The starting design is a helical minibinder of 75 residues, modelled against a CDI immunity protein domain-containing protein from Paenibacillaceae. All structures and binding effects here come from computation, with no experimental measurement behind them.

Target: MNTVYDDKNKLILMYEEKGLEKGSVIDVLGDFVLEHDIVKVLEGFLNEYIERRDYMGVIYSDEYDVGDEGYFGENRVLFYYGVDDNYDIVSYKELYDYLQVACNFYIEKNSDKKDEINEYLLRIKSKYGIEE

Starting design: MYEQLVRLRARVKARLHEKIREHGGRHEKVFSRTRIIVLQVGDYLRENPAGSASEAEVAAHIGRLERAEAALEAL

Backbone model:
Amino acid sequence: MNTVYDDKNKLILMYEEKGLEKGSVIDVLGDFVLEHDIVKVLEGFLNEYIERRDYMGVIYSDEYDVGDEGYFGENRVLFYYGVDDNYDIVSYKELYDYLQVACNFYIEKNSDKKDEINEYLLRIKSKYGIEE
Amino acid sequence: MYEQLVRLRARVKARLHEKIREHGGRHEKVFSRTRIIVLQVGDYLRENPAGSASEAEVAAHIGRLERAEAALEAL
């Protein structure tokens, strides 16, 4: 018998198997794949904009200039999650690795979406300049 | 000055959330910049307990939060 609680634990184990440890990224993507339209989420990563919420969100460094207060590095993406102000910063390669796990998890439960999701992932890989 | 930094960060964070609720989806760049600064000062406080924190660094972070608060209140 599967519940949202059991699904979240499965996703966490998949990240642990891959050695992906950045908790704020896992928590944001977990909420996205369990509670949101995955295609709209992937379009957001492709377009480098996702609507933010009070206590969770994704911020791309390219919205800012070097020298701006709070600038956190070139070609970086900041994930924040929760009331404790936890955050993680990832490269585009790291972000792509986290997205692949979240998408594979979603596909396991929604196999009819597999080809569409994999096409978005290839577009994101190209946009982010990842050659693998 | 350390306790001042702690209280100021908490105040700016609270005002940020109030302003987001008041303005809906407008001014996202100001809100995101303020959030980044609150997050970064939070990191500083976690890495630098009161007994080891530099007065100059604490004062600089107070300045960062004051500038962010001013931008927030100008909305």

The binder's second helix lays Ile36 and Leu39 against a largely hydrophobic and aromatic target surface, with Arg35, Gln40 and Asp43 making hydrogen bonds alongside. From the first helix, Arg9 and Lys13 pair with target Asp85; from the third, Arg64 and Arg67 pair with target Glu69. Each round edits the best design so far, called the template, and is compared with it.

## Round 1: Gln40Trp

Gln40Trp reduces predicted binding. The glutamine hydrogen-bonds to the backbone of target Gly70, in a loop. Tryptophan keeps the contact but loses the bond, and its bulk apparently does not compensate.

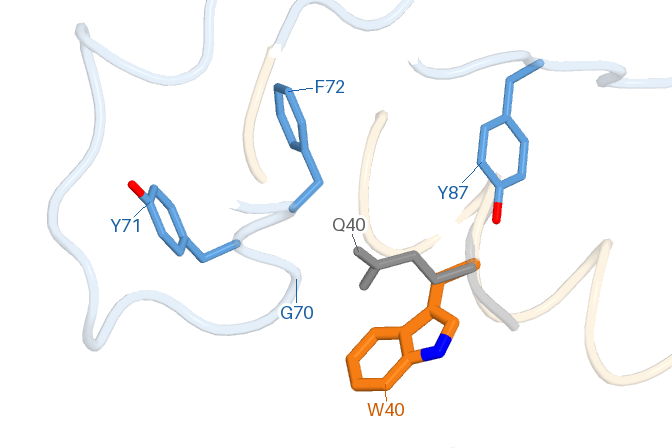
Gln40Trp near target Gly70, Tyr71, Phe72 and Tyr87, with the old side chain gray, the new one orange and target residues blue. Here and below, any dashes link polar atoms that lie close in one sampled model; a bond that most other predictions lack is treated as absent in the text.

## Round 2: Lys13Gln/His17Asn/Arg35Gly

With Lys13Gln/His17Asn/Arg35Gly, binding is far less likely by the model, which cannot place the binder reliably. In the template, Lys13 engages target Val83 and Asp85, His17 rests against Asp54 and Tyr55, and Arg35 hydrogen-bonds to Tyr80 and the Asp54 backbone. This round cannot separate their contributions.

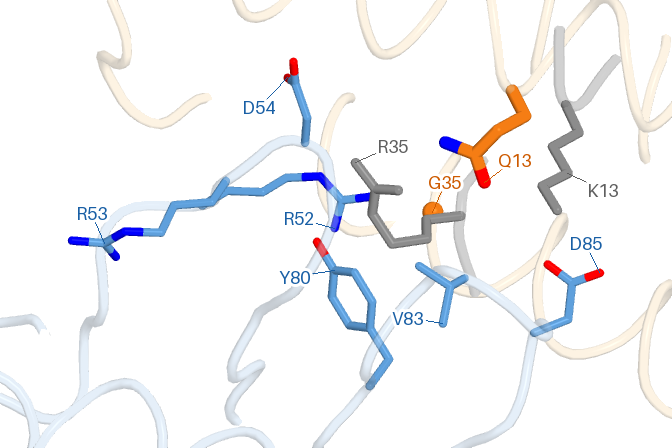
Arg35Gly and Lys13Gln near target Arg52, Asp54, Tyr80, Val83 and Asp85.

## Round 3: Arg35Gly

Arg35Gly alone sharply reduces predicted binding and leaves the pose uncertain. Glycine removes the link between the target's Asp54 loop and Tyr80 strand, and may also loosen the helix. This edit could account for the previous result, so the importance of binder positions 13 and 17 remains open.

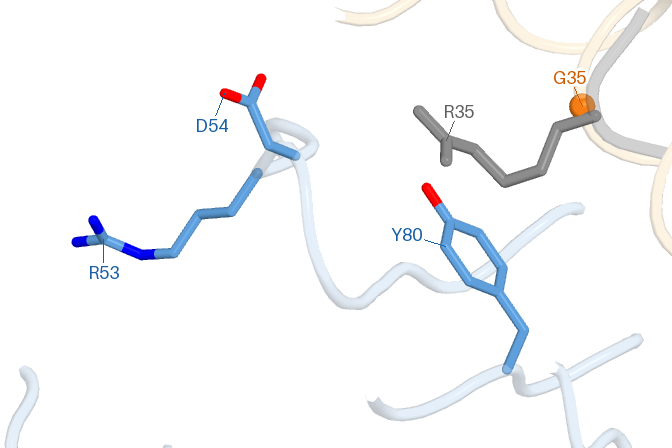
Arg35Gly beside target Arg53, Asp54 and Tyr80.

## Round 4: Ile36Val

Predicted binding is essentially unchanged by Ile36Val, and the template stays. Isoleucine touches target Ile59, Tyr64, Gly70 and Phe72. The smaller valine keeps Gly70 and Phe72 and exchanges the others for Leu78, which suggests some room for adjustment.

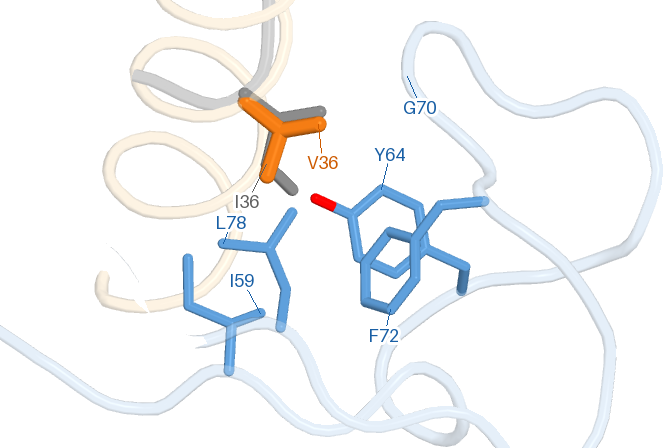
Ile36Val among target Ile59, Tyr64, Gly70, Phe72 and Leu78.

## Round 5: Ile36Leu

Ile36Leu is expected to be a much weaker binder. Leucine also keeps target Gly70 and Phe72, but loses Ile59 and Tyr64 without gaining Leu78. Isoleucine and valine both branch next to the backbone, so that shape probably matters more than volume.

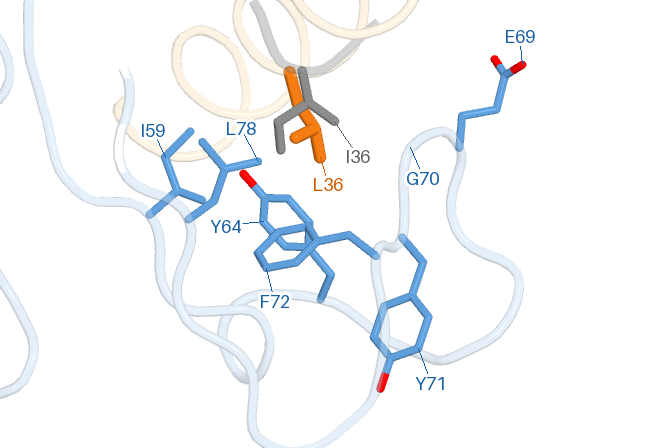
Ile36Leu among target Ile59, Tyr64, Gly70, Phe72 and Leu78.

## Round 6: Ile20Leu/Arg33Asn/Leu39Ala

Together, Ile20Leu/Arg33Asn/Leu39Ala greatly reduce predicted binding. Leu20 makes firmer contact with target Asp54, but Asn33 gives up the salt bridge to Asp68, bonding to the Gly70 backbone instead. Ala39 retains Tyr87 while losing Tyr80 and Asp85. Binder Gln40 also leaves Gly70. The lost charge and packing are both plausible causes.

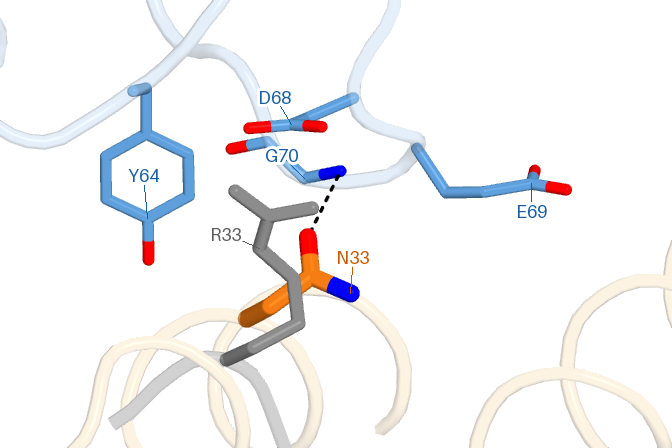
Arg33Asn near target Tyr64, Asp68, Glu69 and Gly70.

## Round 7: Arg35Tyr

The model makes Arg35Tyr far less likely to bind. Tyrosine still lies against target Tyr80 and finds a hydrogen bond to Asp85, but the bonds to Tyr80 and the Asp54 backbone disappear. With the glycine result, this suggests that the site needs arginine's reach and hydrogen-bond donors.

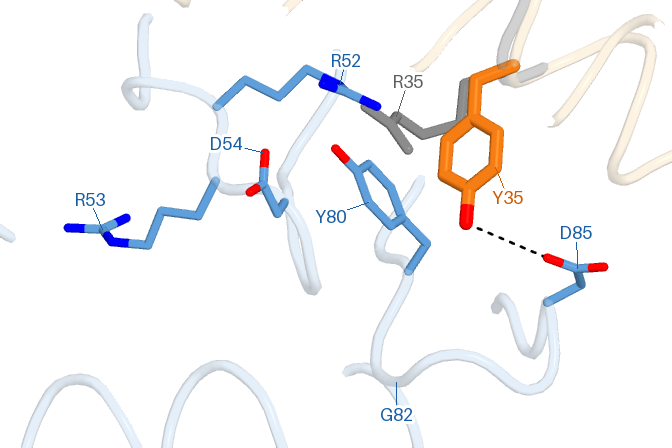
Arg35Tyr near target Asp54, Tyr80 and Asp85.

## Round 8: Ile36Glu

Ile36Glu yields a much weaker predicted binder with no dependable pose. A carboxylate would be costly to bury against target Ile59 and Phe72, and glutamate also lacks the branching of isoleucine and valine.

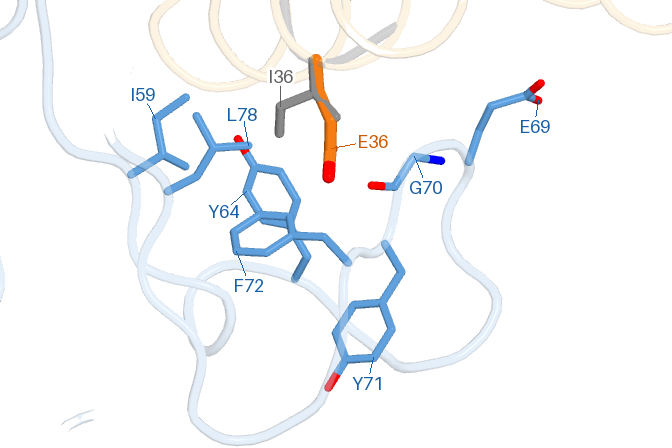
Ile36Glu, overlaid on the earlier design's pose, among target Ile59, Tyr64, Gly70 and Phe72.

## Round 9: Ile20Lys

Ile20Lys improves predicted binding and becomes the template. At this first-helix position, isoleucine only grazes target Asp54 and lysine only grazes Arg52, so the contacts do not explain the gain. A positive charge may suit the generally acidic target.

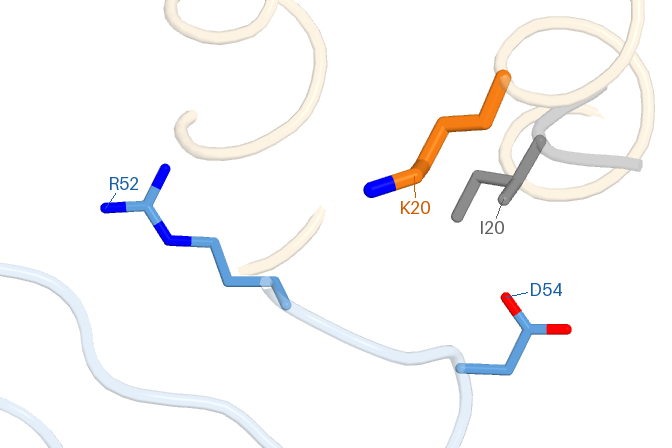
Ile20Lys near target Arg52 and Asp54.

## Round 10: Leu39Phe

Leu39Phe is expected to be a stronger binder and is carried forward. Both side chains meet target Leu78, Tyr80, Asp85 and Tyr87, but the ring probably fills the space between the tyrosines better. Elsewhere, binder Lys20 gains a hydrogen bond to the target's Arg52 backbone, while binder Glu28 loses its salt bridge to Arg52.

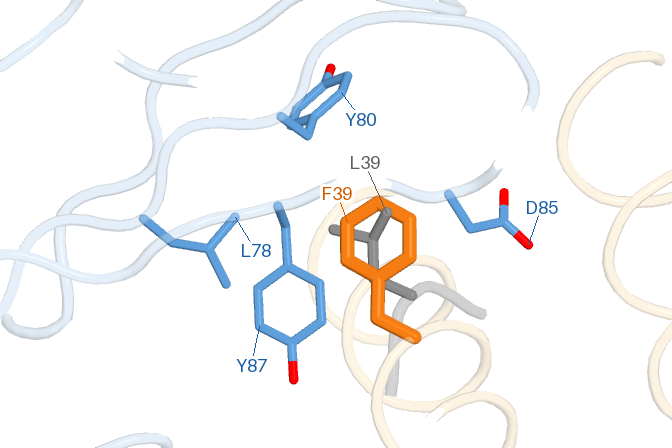
Leu39Phe against target Leu78, Tyr80, Asp85 and Tyr87.

## Round 11: Lys20Ile/Arg33Lys/Gly51Asp

Lys20Ile/Arg33Lys/Gly51Asp leaves predicted binding about level, and is not kept. Ile20 loses the bond to target Arg52. Lys33 retains Glu69 but loses Tyr64 and Asp68, and binder loop position 51 makes no lasting contact either way. Binder Glu28 regains its salt bridge to Arg52, possibly offsetting the losses. Neither Lys20 nor Arg33 appears indispensable.

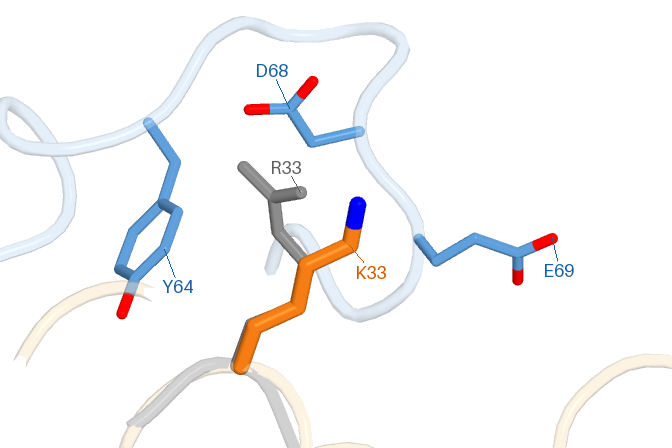
Arg33Lys near target Tyr64, Asp68 and Glu69.

## Round 12: Lys13His/Ser32Tyr/Gln40Thr

After Lys13His/Ser32Tyr/Gln40Thr, binding is much less likely by the model, and no reliable pose emerges. The edits replace residues that bond to target Asp85, Arg52 and Gly70, respectively. Tyrosine may also be too large where the serine sits against target Ile59, but no single edit can be blamed.

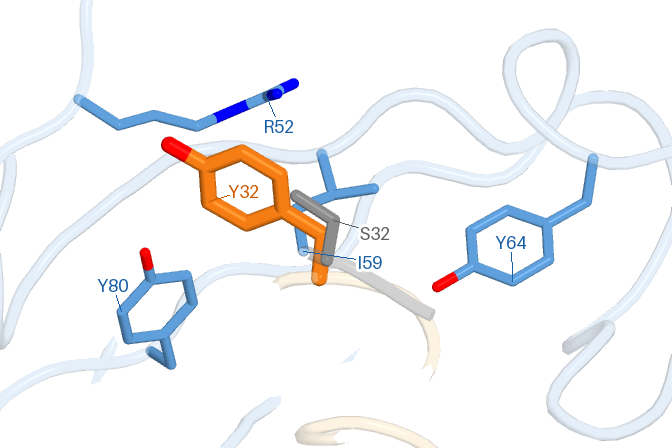
Ser32Tyr near target Arg52, Ile59, Tyr64 and Tyr80.

## Round 13: Ala50Pro

Ala50Pro makes no appreciable difference to predicted binding, so the template stands. Neither residue holds a contact with the target from this binder loop, which seems to tolerate proline's rigidity.

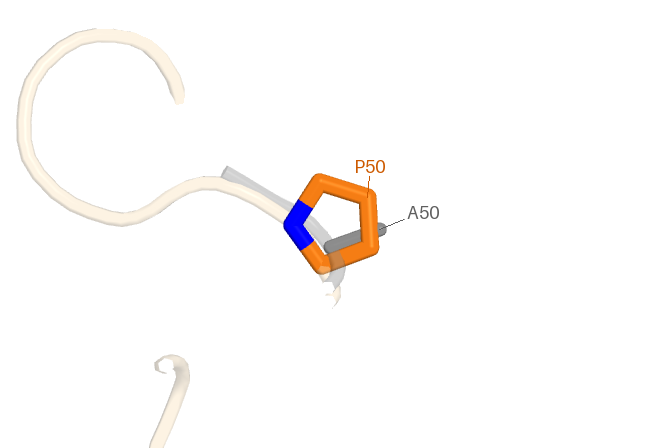
Ala50Pro, with no target residue close enough to draw.

## Round 14: Lys20Glu/Arg21Phe/Phe39Ser

Predicted binding drops steeply with Lys20Glu/Arg21Phe/Phe39Ser, and the binder's placement becomes uncertain. The first two edits add a negative charge and remove positive ones near target Asp54. Serine takes away the ring between target Tyr80 and Tyr87. Either effect, or both, could be responsible.

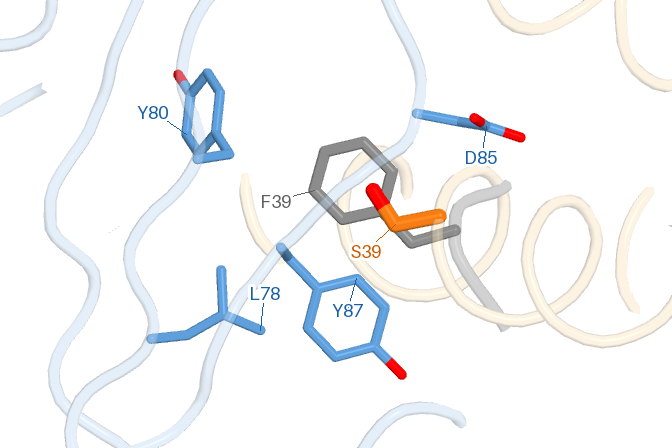
Phe39Ser beside target Leu78, Tyr80, Asp85 and Tyr87.

## Round 15: Asp43Val

A much weaker binder is expected from Asp43Val. Valine still touches target Tyr87 but cannot hydrogen-bond to it as the aspartate does, and binder Lys20 also loses its hold on target Arg52 and Arg53. The tyrosine hydroxyl appears to need a polar partner.

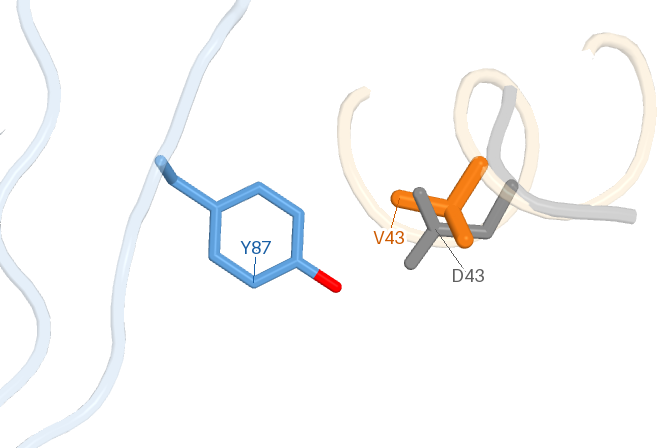
Asp43Val beside target Tyr87.

## Round 16: Phe31Leu/Val38Leu/Ala50Pro

Predicted binding is improved by Phe31Leu/Val38Leu/Ala50Pro, and all three edits are kept. None of the new residues makes a lasting target contact, and Val38 had only brushed target Asp85. The effect looks indirect: binder His17 gains a hydrogen bond and Arg35 a salt bridge, both to target Asp54. Since Ala50Pro alone was neutral, the second-helix leucines may be adjusting the binder's own packing, though neither is tested separately.

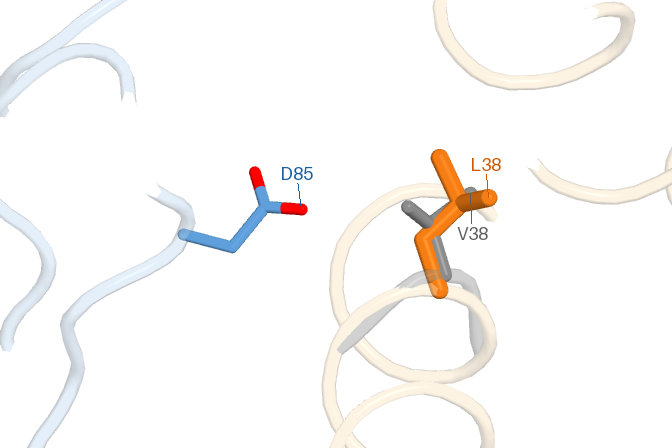
Val38Leu near target Asp85.

## The final design

The best design overall carries Ile20Lys/Phe31Leu/Val38Leu/Leu39Phe/Ala50Pro. Its predicted binding is greatly improved over the start, and its interface is modelled with confidence.

Final design: MYEQLVRLRARVKARLHEKKREHGGRHEKVLSRTRIILFQVGDYLRENPPGSASEAEVAAHIGRLERAEAALEAL

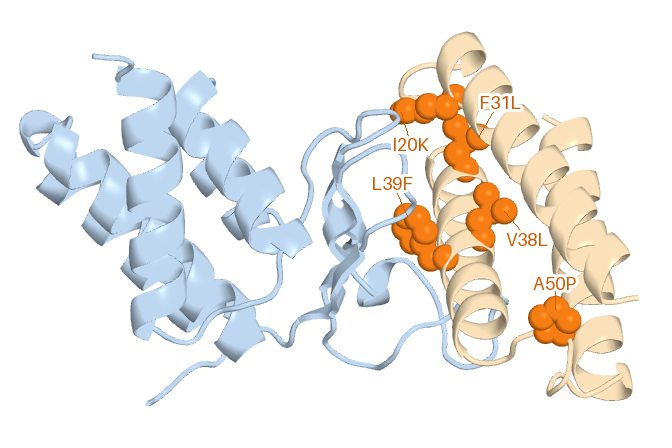
The final complex, with the target pale blue, the binder pale orange and side chains that differ from the start as orange spheres.

## What this target wants

The predictions favor an interface centred on the binder's second helix. Position 35 does best with arginine, linking target Asp54 and Tyr80. Position 36 suits isoleucine or valine against target Gly70 and Phe72, and position 39 prefers phenylalanine to leucine between Tyr80 and Tyr87. Polar residues complete this face, with Gln40 bonding to the target's Gly70 backbone and Asp43 to Tyr87.

Around that centre, the favored design sets basic residues near target Asp54, Asp68, Glu69 and Asp85, although most are not tested individually. Lysine at binder position 20 and the combination containing Leu31 and Leu38 also help in the model.

The predictions argue against glycine or tyrosine at binder position 35, leucine or glutamate at 36, tryptophan at 40 and valine at 43. Small residues at 39 and a bulky one at 32 are also suspect, but that evidence comes only from combined edits.